User: The target is bacterial large ribosomal subunit protein uL29: MTKVSEFRDLSDDNLRQRELELDDEVFRLRIQKSMGQLDSPRKLRETRRDLARVKTVLREHEGDPGAAAGEAGDAADE

The starting nanobody, numbered sequentially along its chain, is: QVQLQESGGGLVQAGSSLRLACAATGSIIKILAWGWYRQAPGKQRGMVAIIFDDGVTLYADSVKGRFTISRDNAKNTVYLQMNSLKPEDTATYYCHARVRLPSGGREVNAHYWGQGTQVTVSS

Model: All structures and outcomes here are computed predictions, with no experimental check.

User: How would V56K change the interaction with the target?

Model: It is predicted to strengthen it, so this variant becomes the parent sequence. In CDR2, V56 only grazes the target's R28, and K56 makes no lasting contact at all. Lysine adds a positive charge and suits a solvent-exposed position better than valine, but the contacts do not explain the gain.

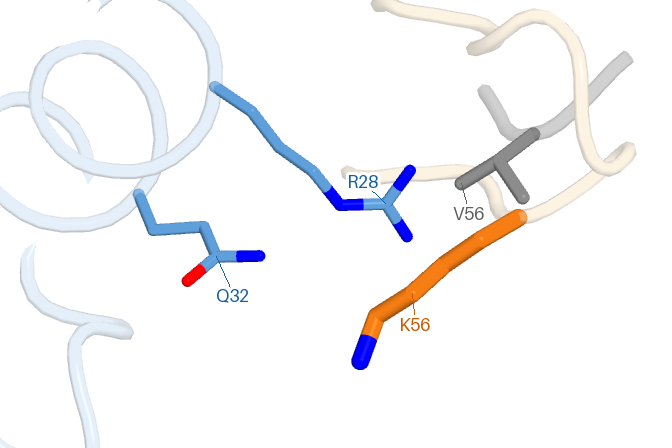
V56K near the target's R28 and Q32, with the old side chain in gray, the new one in orange and target residues in blue. In every panel, a dashed line is a polar contact in that particular model; the description keeps to bonds found in a majority of the models.

User: Which direction does binding move with R106S?

Model: Downward, in the prediction. R106 in CDR3 lies against the target's R16 despite their shared positive charge, whereas the short serine hardly reaches it. Elsewhere, the binder's R100 and N109 gain polar bonds to the target's D24, and its D53 is no longer close to that like charge. These changes look helpful, so the contacts leave the decline largely unexplained.

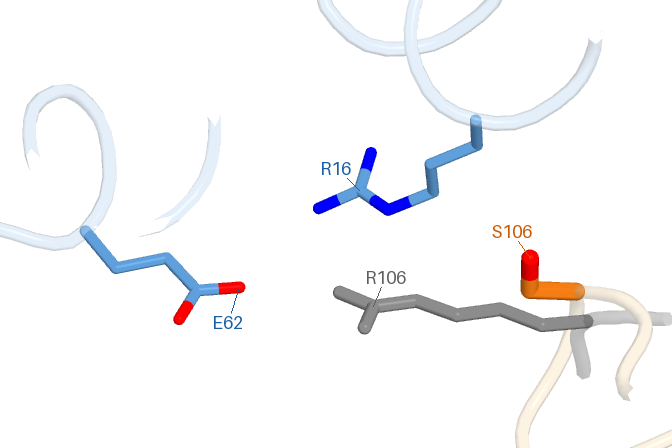
R106S, shown with the target's R16 and E62.

User: Is F52L a favourable change for binding?

Model: No, it is predicted to be strongly unfavourable. F52 in CDR2 rests against the target's R28 and I31, and with leucine the model finds no reliable way to place the binder. A flat ring may cover those side chains in a way that a smaller, branched one cannot.

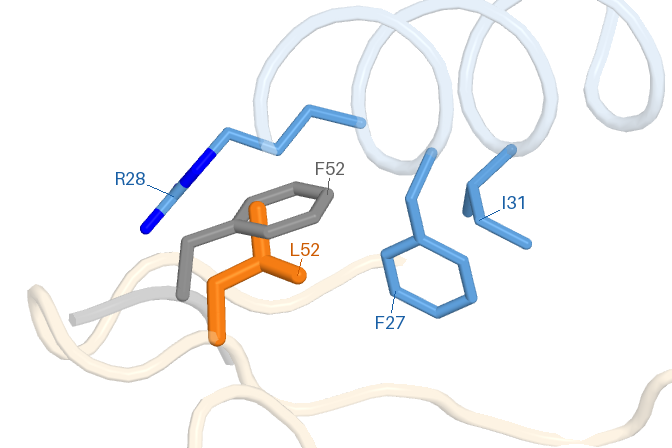
F52L, shown with the target's F27, R28 and I31.

User: Does the R106G variant hold onto the target as well as the parent sequence?

Model: No, it is expected to hold on less well. Glycine gives up arginine's contact with the target's R16 and forms nothing stable in its place. As with serine, removing the like charge brings no benefit. Very small residues may leave CDR3 too flexible, though that is an inference.

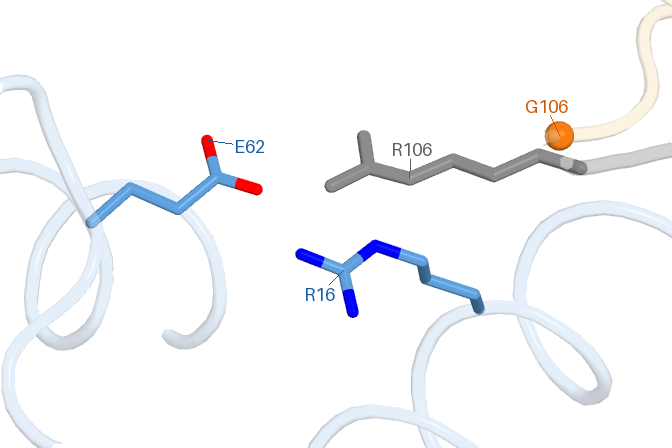
R106G, shown with the target's R16 and E62.

User: Does F52Y give the target a stronger partner?

Model: No, a far weaker one by prediction. Phenylalanine contacts the target's R28 and I31, while the tyrosine variant has no dependable binding position. Tyrosine keeps the ring and adds only a hydroxyl, and with no trustworthy structure to inspect, the reason it fares so poorly in this parent sequence is unclear.

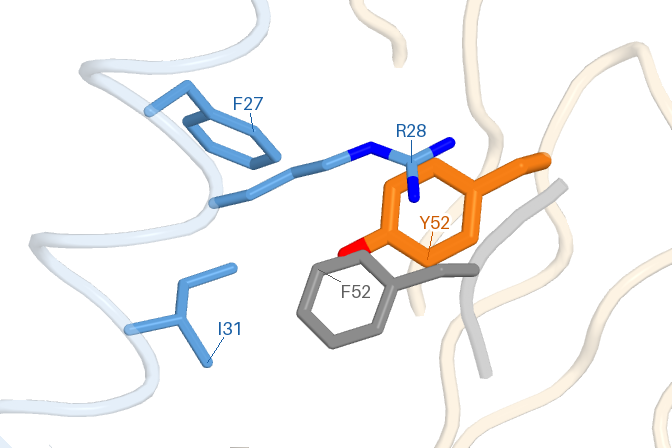
F52Y, shown with the target's F27, R28 and I31.

User: What would L32F do to the interaction?

Model: It would strengthen it, according to the model, and the parent sequence now carries V56K and L32F. In CDR1, leucine touches only the target's D24, while phenylalanine spans D24, F27 and R28. The binder's R98 also gains packing and a backbone hydrogen bond with the target's D23, plus a salt bridge to D24. The broader ring probably covers more of the helix face, outweighing the contacts that the binder's M47 and F52 lose with the target's I31.

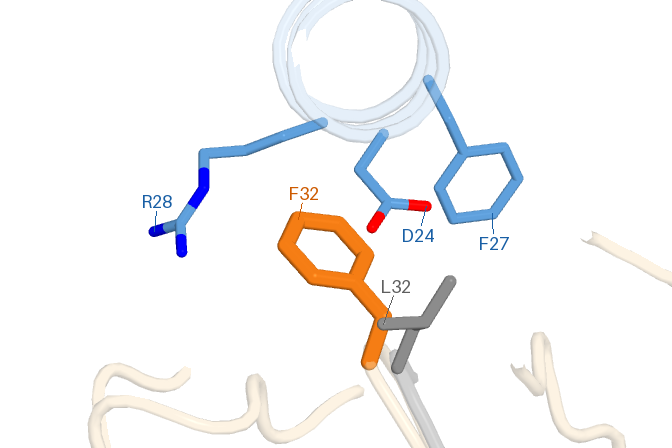
L32F, shown with the target's D24, F27 and R28.

User: Which way does binding go with R100L?

Model: Sharply downward, as predicted. R100 in CDR3 does three jobs: it lies along the target's L20, hydrogen bonds to that residue's backbone and forms a salt bridge with D24. The leucine variant cannot be placed with confidence. Leucine could supply hydrophobic contact but neither polar bond, which suggests that those bonds help anchor the loop.

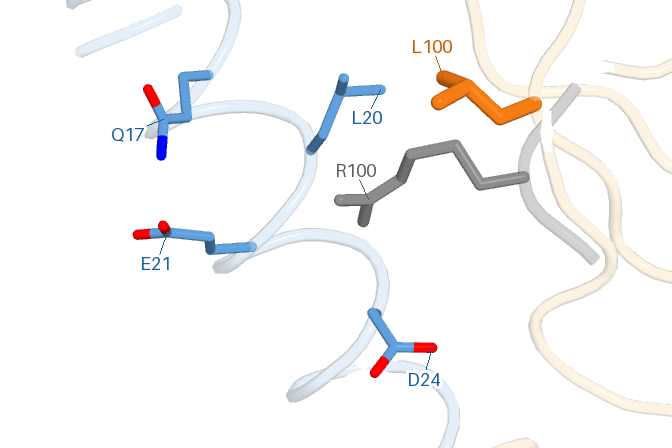
R100L, shown with the target's Q17, L20, E21 and D24.

User: Is N109V favourable for binding?

Model: No, the prediction is unfavourable. N109 in CDR3 hydrogen bonds to the target's D23, D24 and L20 backbone, and valine merely brushes all three. New contacts appear from the binder's I50, D61 and E107 to the target's I31, Q37 and L20 respectively, but do not compensate. This acidic patch seems to need a hydrogen bond donor, which valine's side chain lacks.

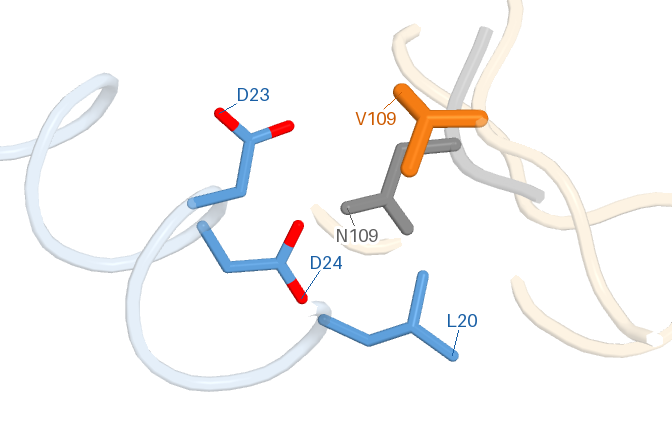
N109V, shown with the target's L20, D23 and D24.

User: Does the I50Y variant keep as good a hold on the target?

Model: Yes, and its predicted hold is even better, so I50Y joins V56K and L32F in the parent sequence. At this CDR2 position, isoleucine contacts the target's F27, while tyrosine reaches both F27 and I31. The binder's F52 and L58 also settle against I31, and its M47 meets the target's S34, although its A33 draws back from F27. The larger ring appears to fill out a hydrophobic cluster along the helix.

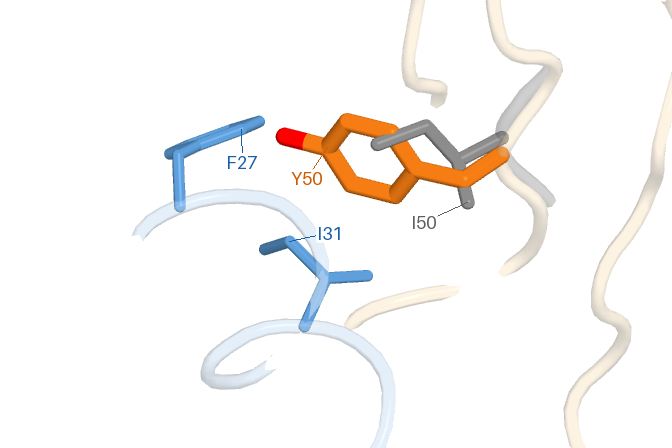
I50Y, with the old binder laid onto the new pose, shown with the target's F27 and I31.

User: Does R98P make a stronger partner than the parent sequence?

Model: No, the model expects a weaker one. R98 in CDR3 forms salt bridges with the target's D23 and D24, hydrogen bonds to the D23 backbone and presses against D23 and F27. Proline keeps only the F27 contact. Losing the charge pairing is the likely cost, and proline's rigid backbone may also constrain the loop.

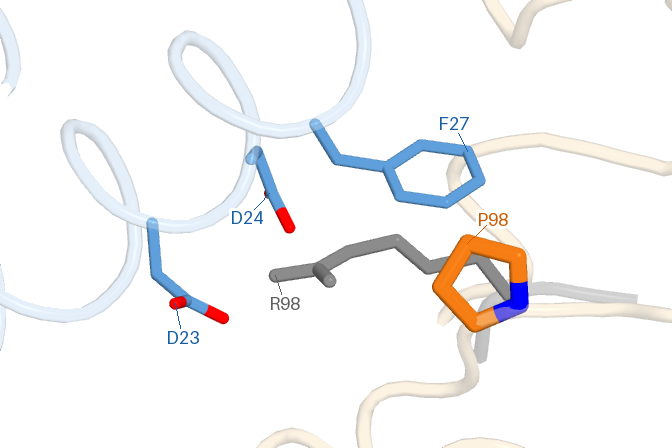
R98P, shown with the target's D23, D24 and F27.

User: How would R100M affect the interaction?

Model: It is predicted to weaken it greatly. Methionine only skims the target's L20, losing arginine's backbone hydrogen bond there and its salt bridge to D24. The binder's K30 also loses its bridge to D24, its D53 moves close to that like charge, and its F32 and L58 lose contact with the target's R28 and I31 respectively. Taken with leucine, this suggests that hydrophobic bulk cannot replace arginine's charged tip.

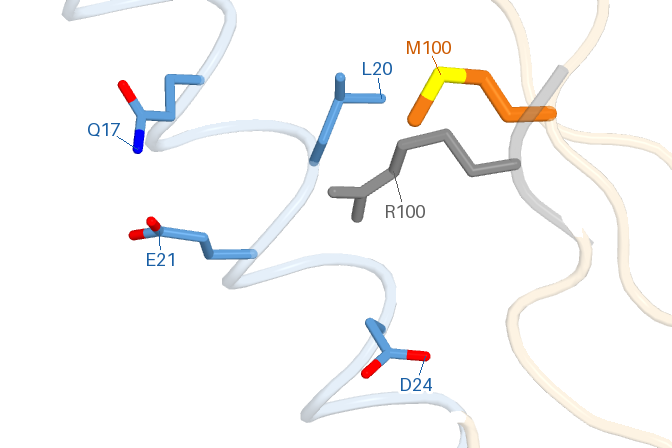
R100M, shown with the target's Q17, L20, E21 and D24.

User: In which direction does A33D move binding?

Model: Steeply downward, in the model. A33 in CDR1 has only slight contact with the target's F27. Aspartate presses against that ring but puts a negative charge near the target's D24. The binder's R98 gains packing with D24, yet its K30 loses the salt bridge there and its F32 comes away from the target's F27 and R28. Repulsion, together with the cost of burying a charge beside a ring, probably unsettles the area.

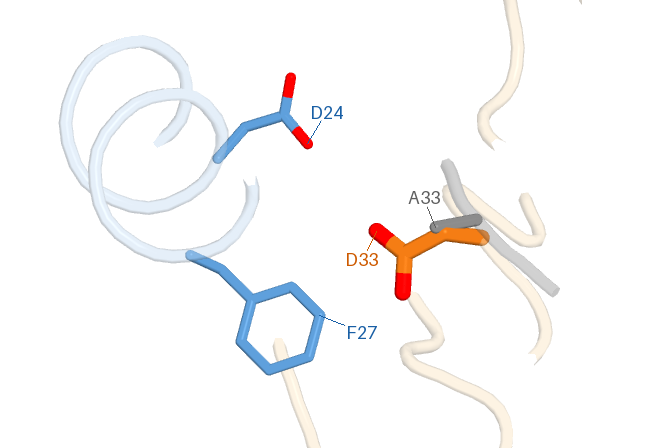
A33D, shown with the target's D24 and F27.

User: Would E107Y be a favourable replacement?

Model: It is predicted to be neutral, so the parent sequence stays. E107 in CDR3 just grazes the target's Q17 and L20, and tyrosine grazes only L20. The position seems too peripheral for either a charge or a ring to matter much.

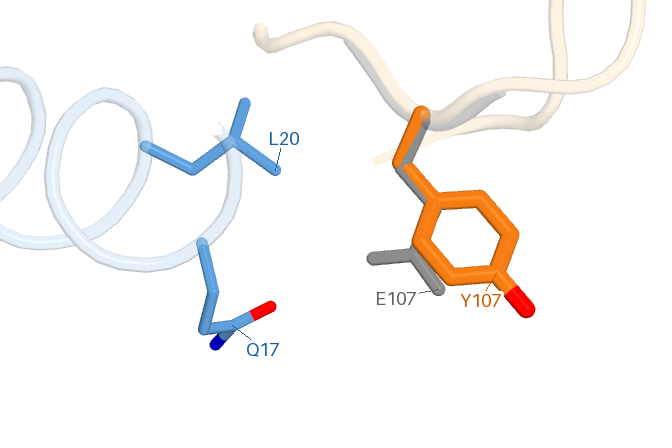
E107Y, shown with the target's Q17 and L20.

User: Does the R106H variant still hold on as well?

Model: Yes, about as well in the prediction, and R106 is retained. Histidine loses both the packing and the like-charge pairing with the target's R16, and the binder's L58 loses contact with the target's Q37. The R16 contact therefore looks dispensable. Histidine may support the loop better than serine or glycine, but those replacements belong to an earlier parent sequence, so the comparison is uncertain.

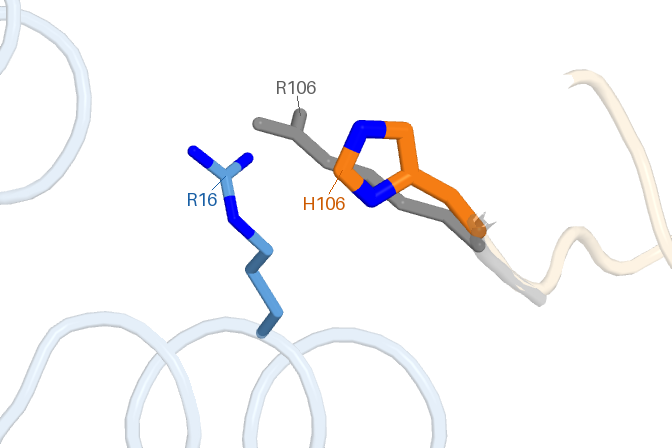
R106H, shown with the target's R16.

User: Does Y59F give the target a stronger partner?

Model: No, an equivalent one is predicted, and Y59 stays. This CDR2 residue hydrogen bonds to the target's Q37 through the backbone, and phenylalanine preserves that bond. The hydroxyl apparently contributes little.

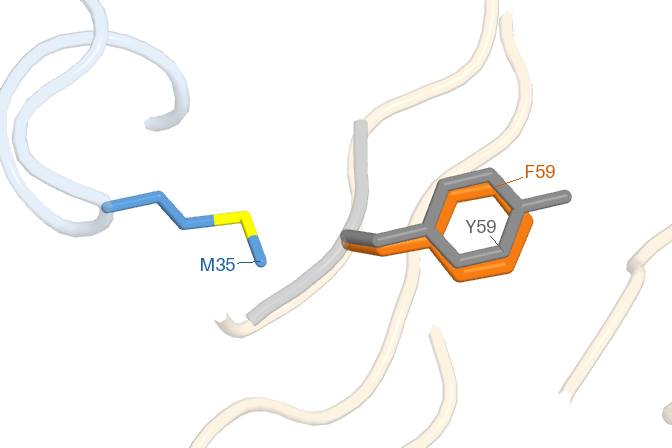
Y59F, shown with the target's M35.

User: How would F52Y change the interaction in the current parent sequence?

Model: It likely wouldn't change the predicted binding much, so F52 remains. Tyrosine keeps the contact with the target's R28 but loses I31, and the binder's K30 and D53 lose their salt bridges to the target's D24 and R28 respectively. The same replacement is far more damaging before L32F and I50Y are present. Those rings may steady the interface enough to tolerate it, though neither can be credited alone.

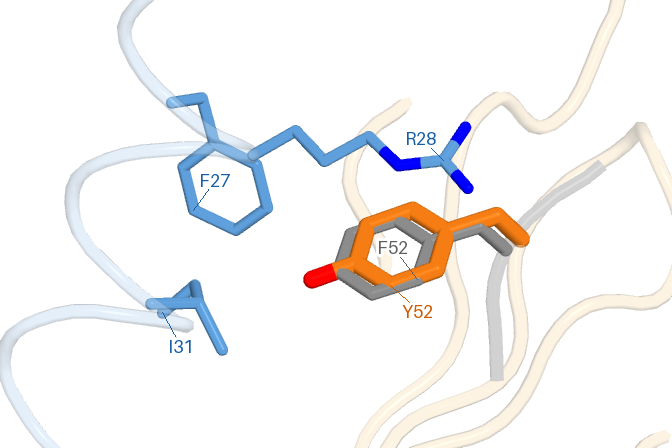
F52Y in the current parent sequence, shown with the target's F27, R28 and I31.

User: Which design is best overall?

Model: The one combining V56K, L32F and I50Y, which is predicted to bind far better than the start and has a confidently modelled interface. Its sequence is: QVQLQESGGGLVQAGSSLRLACAATGSIIKIFAWGWYRQAPGKQRGMVAYIFDDGKTLYADSVKGRFTISRDNAKNTVYLQMNSLKPEDTATYYCHARVRLPSGGREVNAHYWGQGTQVTVSS

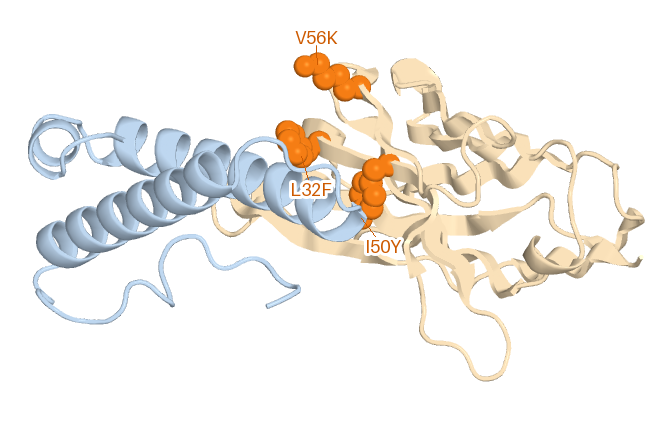
The whole final complex, with the target in pale blue, the binder in pale orange and the side chains that differ from the start as orange spheres.

User: What does this target want from a binder?

Model: The predictions favour a binder that matches two neighbouring patches on one helix. The target's F27, I31 and M35, along with the stem of R28, suit hydrophobic and especially aromatic side chains. The binder's F32, Y50 and F52 supply rings, supported by M47, L58, H96 and H111. The target's acidic D23 and D24 suit positive charges and hydrogen bond donors, supplied by the binder's R98, R100 and N109, with K30 alongside. The binder's D53 and D54 pair with the target's R28.

The predictions argue against nonpolar replacements at binder positions 98, 100 and 109, a negative charge at 33, leucine at 52, and serine or glycine at 106. Tyrosine at 52 is tolerated only in the improved background. Lysine at 56 is favoured for reasons the contacts do not show, while positions 59 and 107 accept the replacements tried with little predicted effect.